# A minibinder against a UspA family universal stress protein

The target, a nucleotide-binding universal stress protein from Bacillaceae: MQNIFLVPVDGSEQCLTAVDHAVEAALVSGYAIQLLNVQPRIHTQYAQTKVGKKTLESYKKETSDRILYQAEARTKGRVEVVCKTRWGIPAEEICEEARGIAVKGIFLAPRKPNKKLGSVTYKVLQKSTVPVTVIPV

The starting minibinder, 70 residues long: PSREELEERELAEAIARGLARARASGEKISVVVDIQGHRVRILYEPRGDEFIIVVYRDGRKILEFRAPAQ

The predicted pose of the binder on its target:
Amino acid sequence: MQNIFLVPVDGSEQCLTAVDHAVEAALVSGYAIQLLNVQPRIHTQYAQTKVGKKTLESYKKETSDRILYQAEARTKGRVEVVCKTRWGIPAEEICEEARGIAVKGIFLAPRKPNKKLGSVTYKVLQKSTVPVTVIPV
Amino acid sequence: PSREELEERELAEAIARGLARARASGEKISVVVDIQGHRVRILYEPRGDEFIIVVYRDGRKILEFRAPAQ
């Protein structure tokens, strides 16, 4: 099975920079990339009561699909791209996916400028068993 | 081999690669690859003990079939 890099994407422009870097690395190595969007599970009773659980899940799935489509389009067909949605806490789902499909590395771009690591980046660095490339923004 | 034969071979190989990934995770994925200048998207959706596989070429559905999840 072809080797693969994991690129979590959240709809920010910062994550598109991480996609660009992952594409360049994948081209050199002959790897594919997997774009992963993590959507939060809907746990609040208020939100479920106001809008309904099925409506919220459908909206989040549509949001996830748009995020993945945008990031995939950024690759311009230069590499093979796998797209996937997971549901849960971002750092946990990212690391579980990375371990479960044996990725060769994770590319991250923090949402904030590099004054401090964001909580997702920090937690992925603590939990990851594979190389993590953090793209400065 | 003709250009049509190359496209069919590349498509079959891409479907097989993505199916192996889908089987390994047991979860829904899609795969996007360029085949002979055309953007191909392959959706793998789990349904019981099978995957439903849908192939889009340049945004148009061209194939739909099932494969065992194992």
């Amino acid at each position: 099975m072809q080797n693969i890099f994991l690129v979590p994407v959240d709809g920010s422009e910062q994550c598109l920079t991480a996609v660009d870097h992952a594409v360049e690395a994948a081209l050199v190595s002959g790897y594919a990339i997997q774009l992963l969007n993590v959507q939060p599970r809907i746990h609040t009773q208020y939100a479920q009561t106001k809008v309904g659980k099925k409506t919220l899940e459908s909206y989040k799935k549509e949001t996830s699909d748009r995020i993945l489509y945008q990031a995939e389009a950024r690759t311009k067909g230069r590499v093979e791209v796998v797209c996937k949605t997971r549901w849960g806490i971002p750092a946990e789902e990212i690391c579980e996916e990375a371990r479960g499909i044996a990725v060769k590395g994770i590319f991250l771009a923090p949402r904030k400028p590099n004054k401090k690591l964001g909580s997702v980046t920090y937690k992925v660095l603590q939990k990851s068993t594979v190389p993590v490339t953090v793209i400065p923004v | 081999p003709s250009r049509e034969e190359l496209e069919e071979r590349e498509l079959a190989e891409a479907i097989a690669r993505g199916l192996a990934r889908a089987r390994a995770s047991g979860e829904k994925i899609s795969v996007v690859v360029d085949i002979q200048g055309h953007r191909v998207r392959i959706l793998y959706e789990p349904r019981g003990d099978e995957f439903i596989i849908v192939v889009y070429r340049d945004g148009r559905k061209i194939l739909e079939f099932r494969a065992p999840a194992q």

The site centres on a target β-strand containing Val81, Val82, Cys83 and Lys84, with Glu80 in the loop leading into it. Nearby helices supply Lys61, Tyr69, Glu72 and Glu97, and the target's N-terminus lies alongside. The binder pairs its first strand with this target strand, while its second strand reaches Tyr69 and Glu72 and its helix reaches Glu80 and the N-terminus.

All structures and binding outcomes here are computed, and none comes from an assay. Each mutant is made from, and compared with, the baseline, meaning the best design so far.

## The strand pairing and its flanks

Arg39 to Leu, on the binder's second strand, is predicted to impair binding. The arginine rests against target Tyr69 and forms a salt bridge with Glu72. Leucine does neither and only grazes target Gly77, which probably accounts for the loss.

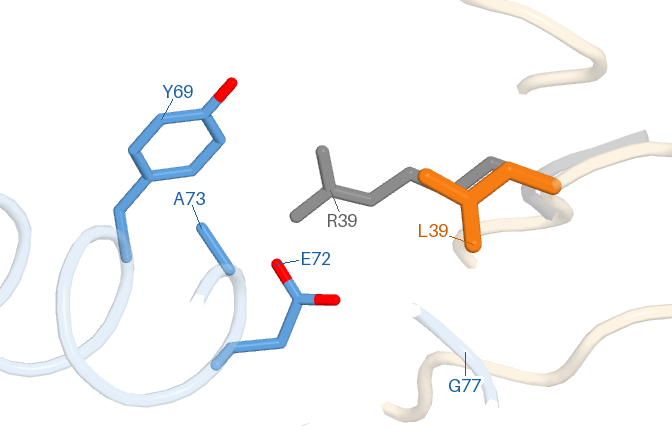
Arg39 to Leu, with the old side chain gray, the new one orange, and target Tyr69, Glu72, Ala73 and Gly77 blue. Here and below, any dashes link polar atoms that lie close in one sampled model; the text counts only contacts that most of the models share.

With Ser25 to Trp, in the binder's helix, predicted affinity decreases. Serine hardly reaches target Lys84, whereas tryptophan lies against both Lys84 and Gln34, and binder Val31 gains contact with target Val82. The added contacts do not explain the decline.

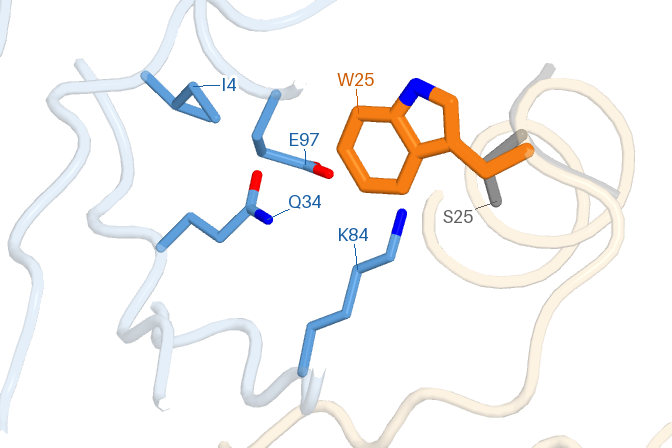
Ser25 to Trp, with target Ile4, Gln34, Lys84 and Glu97.

Ile29 to Leu, on the first strand, is predicted to destabilize the complex severely. Isoleucine sits against target Val82 and Lys84, and the mutant cannot be placed on the target with confidence. β-branched residues suit strands, which may matter in this particular baseline, but without a reliable model the cause is uncertain.

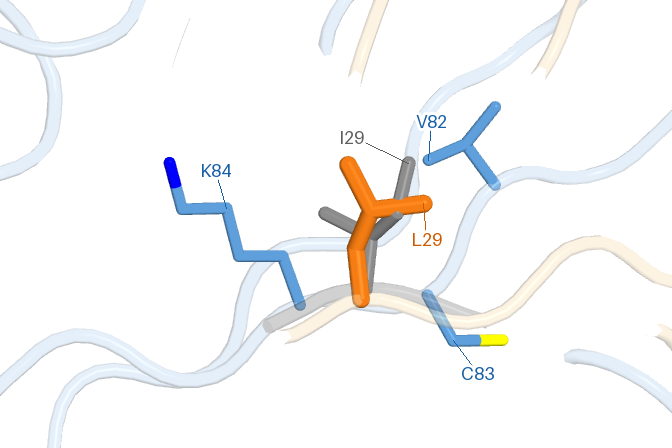
Ile29 to Leu, beside target Val82, Cys83 and Lys84.

Next along the strand, Ser30 to Asp is predicted to be strongly deleterious. Serine makes a main-chain hydrogen bond with target Cys83, and the mutant has no dependable bound arrangement. Aspartate is a poor strand former, and its charge may be hard to accommodate where the strands meet.

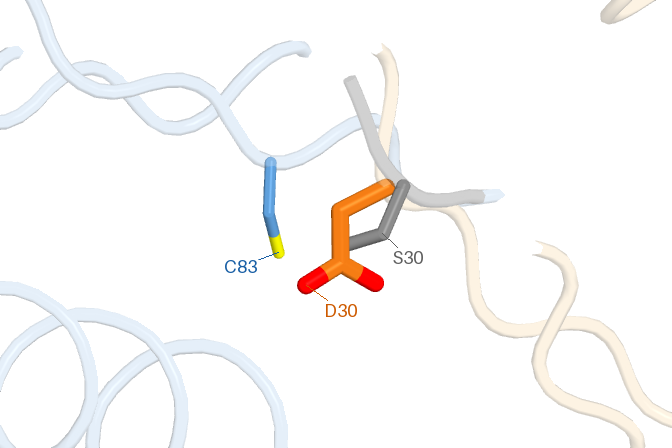
Ser30 to Asp, laid onto the baseline's pose beside target Cys83.

When Glu27 to Gln, in the loop before the first strand, is combined with Arg39 to His, predicted binding is reduced. Gln27 stays against target Lys84 and avoids the like charge of Glu97, but gives up the salt bridge to Lys84. His39 trades the salt bridge with target Glu72 for a hydrogen bond and loses Tyr69. Binder Ser25 gains a hydrogen bond to target Lys84, apparently too little to compensate. Neither replacement can be blamed alone.

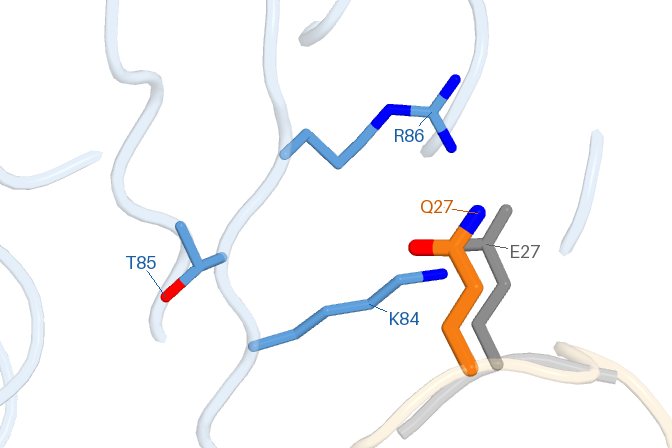
Glu27 to Gln, with target Lys84, Thr85 and Arg86.

Lys28 to Glu, in the same loop, is predicted to improve binding greatly. The original lysine holds a positive charge close to target Lys61, and glutamate forms a salt bridge there instead. Turning a repulsion into an attraction likely explains the size of the gain. This mutant becomes the baseline.

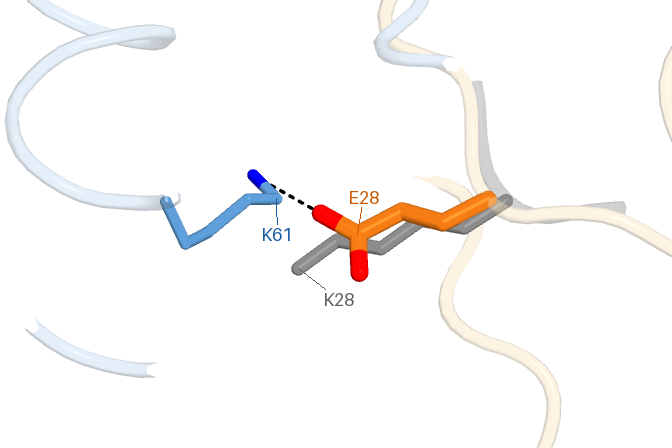
Lys28 to Glu, opposite target Lys61.

## Along the first strand

Ser30 to Gln lowers predicted affinity. The main-chain hydrogen bond to target Cys83 survives, so the contacts offer no explanation. A small side chain may simply fit better at this junction.

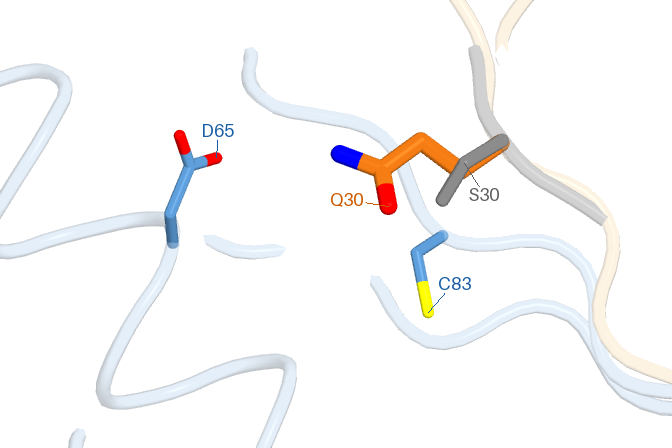
Ser30 to Gln, with target Asp65 and Cys83.

Val33 to Lys is predicted to be neutral. Valine only brushes target Glu80, while the longer lysine lies against it. Despite the opposite charges, no salt bridge appears, and the baseline keeps valine.

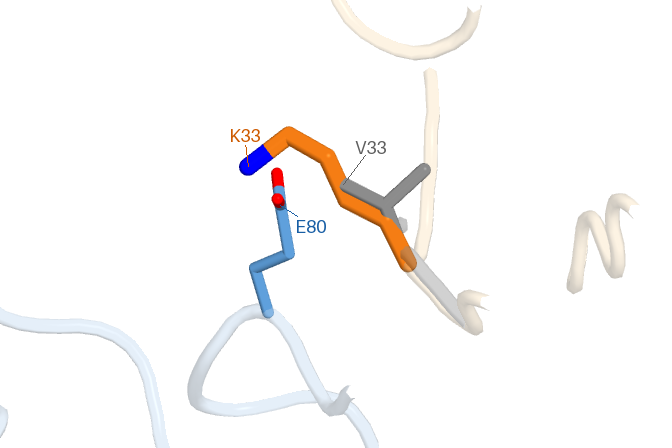
Val33 to Lys, near target Glu80.

For Val32 to Asn, predicted affinity decreases sharply. Asparagine keeps the contact with target Glu72 and the main-chain pairing with Val81, and even adds a hydrogen bond to the Val81 backbone. Binder Glu27 also ceases to sit near target Glu97. None of this explains the drop. A plausible cause is that asparagine costs more to strip of water and supports a strand less well than valine.

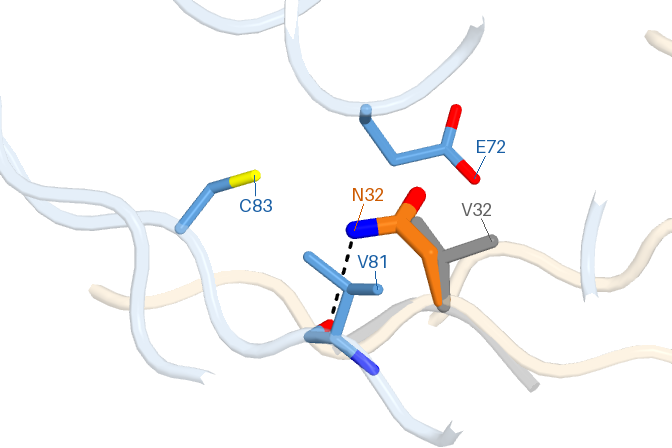
Val32 to Asn, among target Glu72, Val81 and Cys83.

Val33 to Leu together with Arg39 to His is predicted to stabilize the complex. Leucine makes fuller contact with target Glu80. Histidine hydrogen-bonds to target Glu72 in place of the arginine's salt bridge, and binder Arg41 regains a contact with target Tyr69 that the baseline lacks. The gain cannot be assigned to either replacement, and both pass into the new baseline. His39 also appears in the earlier, unfavorable pair, a reminder of how little a double mutant says about its parts.

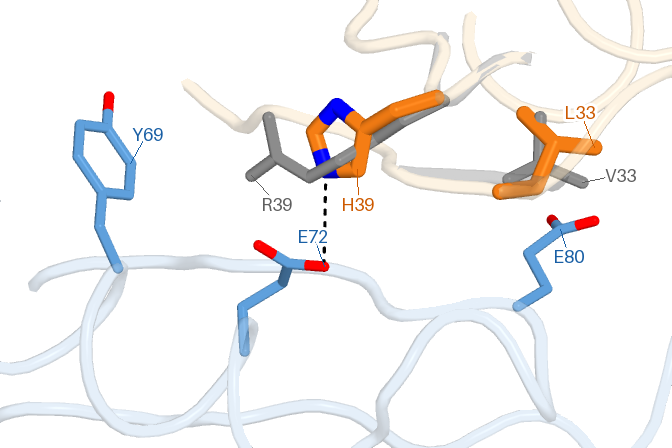
Arg39 to His and Val33 to Leu, with target Tyr69, Glu72 and Glu80.

Ser30 to Asn is predicted to be deleterious. The backbone bond to target Cys83 persists, and binder Asp34 picks up a contact with target Gly77, so no lost interaction accounts for it. Aspartate, glutamine and asparagine all fare worse than serine, which suggests that its small size matters.

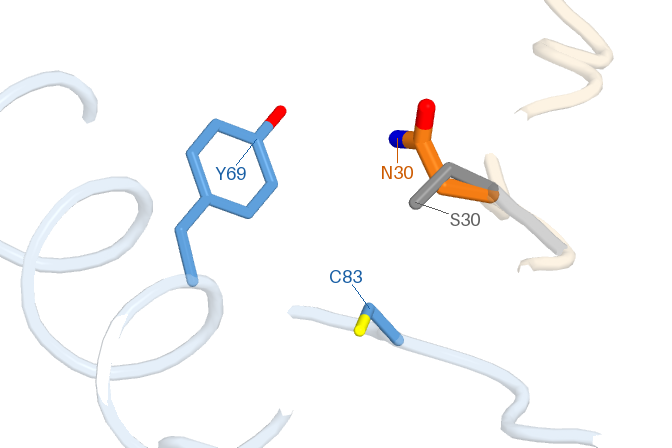
Ser30 to Asn, with target Tyr69 and Cys83.

With Ile29 to Lys, predicted binding is greatly reduced. Where isoleucine nestles against target Val82 and Lys84, the mutant yields no trustworthy complex. Lysine would bring a charge into a nonpolar contact, next to the like charge of Lys84, and both effects probably count against it.

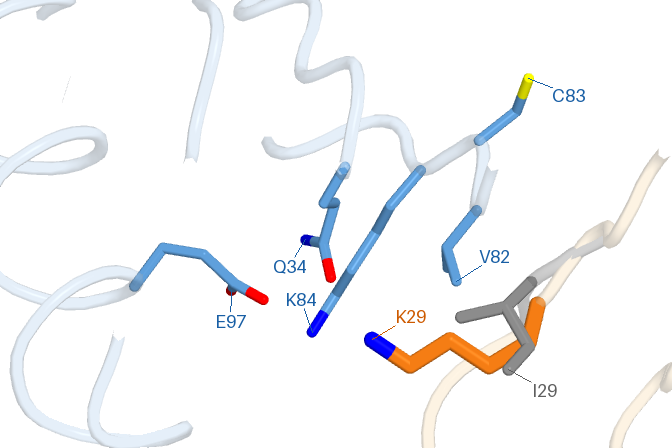
Ile29 to Lys, laid onto the baseline's pose, with target Gln34, Val82, Cys83, Lys84 and Glu97.

## The outer sheet and the paired strand

Leu63 to Arg, on the binder's fourth strand, brings a large increase in predicted affinity. Neither residue makes a lasting contact with the target, and the only change at the interface is that binder Arg21 leaves target Val82, so the contacts do not explain the result. An effect on the binder's own fold or overall charge is possible. Arg63 joins the baseline.

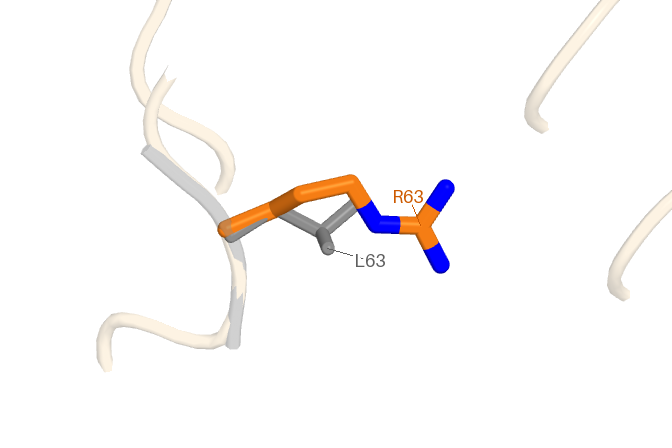
Leu63 to Arg, with no target residue close enough to be drawn.

Ile29 to Leu, now made in this baseline, leaves predicted binding essentially unchanged. Leucine meets target Val82 and Lys84 as isoleucine does, and binder Arg21 returns to Val82. The same replacement is very costly in the starting design, so the intervening changes seem to have made the complex more tolerant. Ile29 is retained.

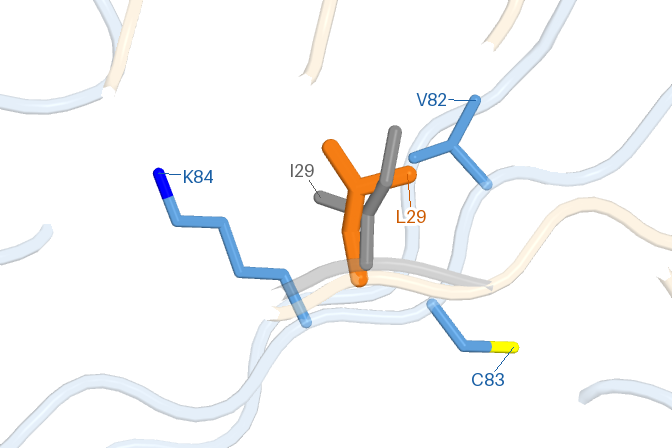
Ile29 to Leu, with target Val82, Cys83 and Lys84.

Leu33 to Ala is predicted to have little effect on binding. Most of the contact with target Glu80 disappears, while binder Arg21 again reaches target Val82. Together with the neutral lysine mutant, this suggests that the side chain at position 33 contributes little. Leucine stays.

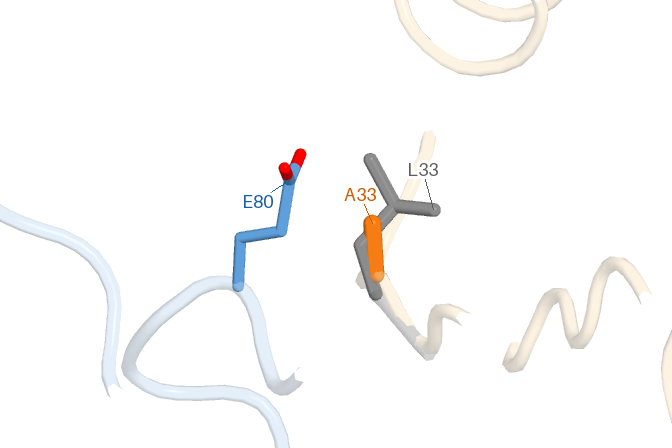
Leu33 to Ala, near target Glu80.

After Ile29 to Met, predicted affinity is about the same, and the baseline stands. Methionine keeps the contact with target Val82 but not the one with Lys84. In this background, a nonpolar side chain against Val82 appears to be enough.

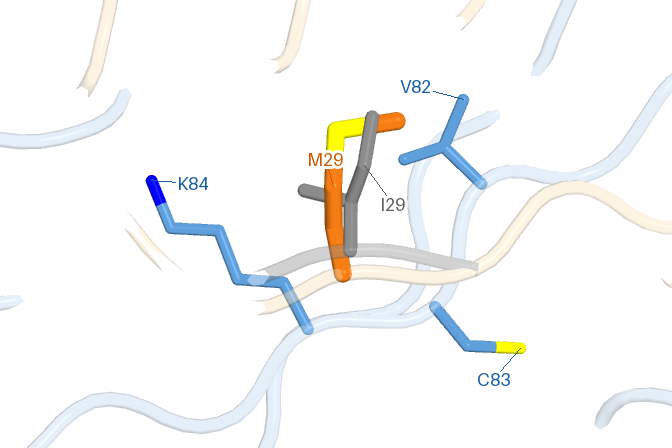
Ile29 to Met, beside target Val82, Cys83 and Lys84.

## Around target Glu72 and Glu80

Arg17 to Ala in the helix, combined with Arg41 to Tyr on the second strand, is predicted to impair binding severely. In the baseline, Arg17 forms a salt bridge with target Glu80, and Arg41 forms one with target Glu72 while leaning on Tyr69. The mutant has no reliable position on the target. Removing both charge pairs is the likely cause, though the share of each is unknown.

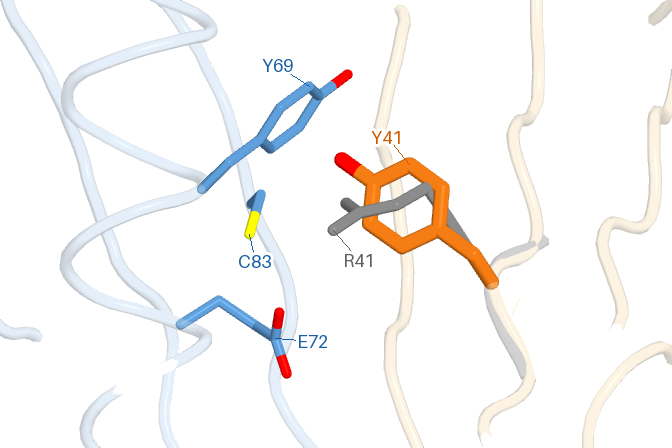
Arg41 to Tyr, laid onto the baseline's pose, with target Tyr69, Glu72 and Cys83.

Arg17 to Lys is predicted to be neutral and is not carried forward. Lysine preserves the salt bridge with target Glu80 and also touches and hydrogen-bonds to Gln2, while binder Arg21 regains target Val82. Either positive side chain seems to serve, with no evident benefit from the extra contacts.

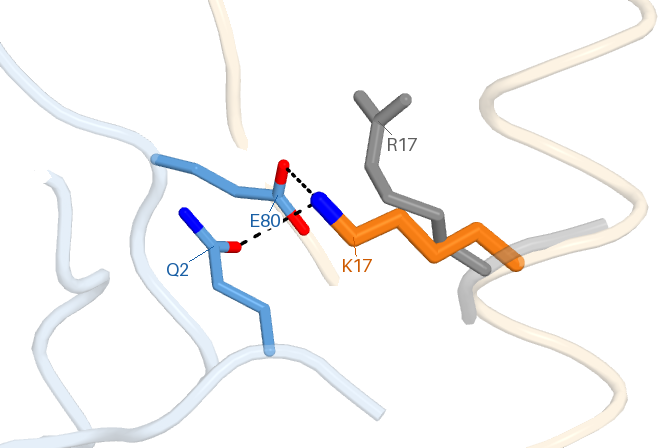
Arg17 to Lys, with target Gln2 and Glu80.

With Asp34 to Ser, on the binder's first strand, predicted binding is about unchanged. Both residues rest against target Gly77, so that contact does not appear to need a negative charge. The baseline keeps aspartate.

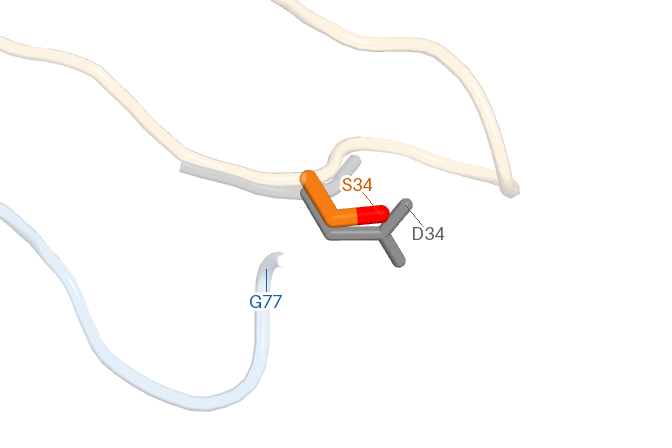
Asp34 to Ser, beside target Gly77.

## The whole interface

The best design overall: PSREELEERELAEAIARGLARARASGEEISVVLDIQGHHVRILYEPRGDEFIIVVYRDGRKIREFRAPAQ

It carries Lys28 to Glu, Val33 to Leu, Arg39 to His and Leu63 to Arg. Its predicted binding is far better than that of the starting design, and its interface is modelled with confidence.

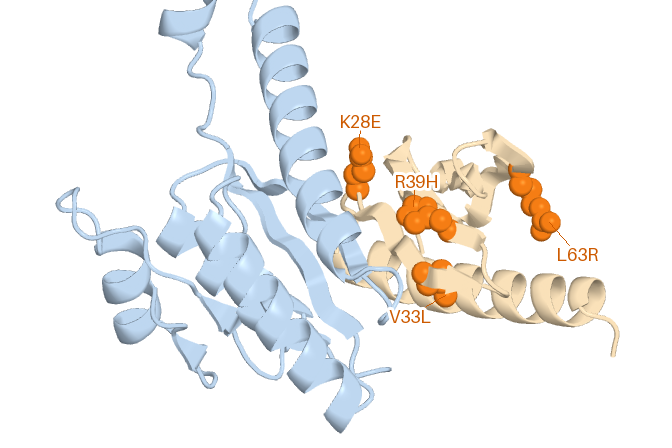
The final complex, with the target pale blue, the binder pale orange and the side chains that differ from the start as orange spheres.

The predictions favor a binder that pairs a strand with the target's, through backbone hydrogen bonds from binder Ser30 to target Cys83 and from binder Val32 to target Val81. The side chains matter even when those bonds survive: small serine is preferred at 30 over aspartate, asparagine or glutamine, and nonpolar valine at 32 over asparagine. Binder position 29 calls for a hydrophobic residue against target Val82. Isoleucine is the safest choice, with leucine and methionine tolerated in the improved background.

Around this strand, the predictions favor complementary charge. Binder Glu28 faces target Lys61, and binder Glu27 bridges to target Lys84 and Arg86. The target's Glu80 is met by arginine or lysine at 17, and its Glu72 by Arg41 and a polar partner at 39. Binder positions 33 and 34 are permissive, and arginine is favored over leucine at 63 for reasons the interface does not reveal. On the binder, the models argue against lysine at 28 or 29, tryptophan at 25, leucine at 39, and removing the positive charges at 17 and 41 together.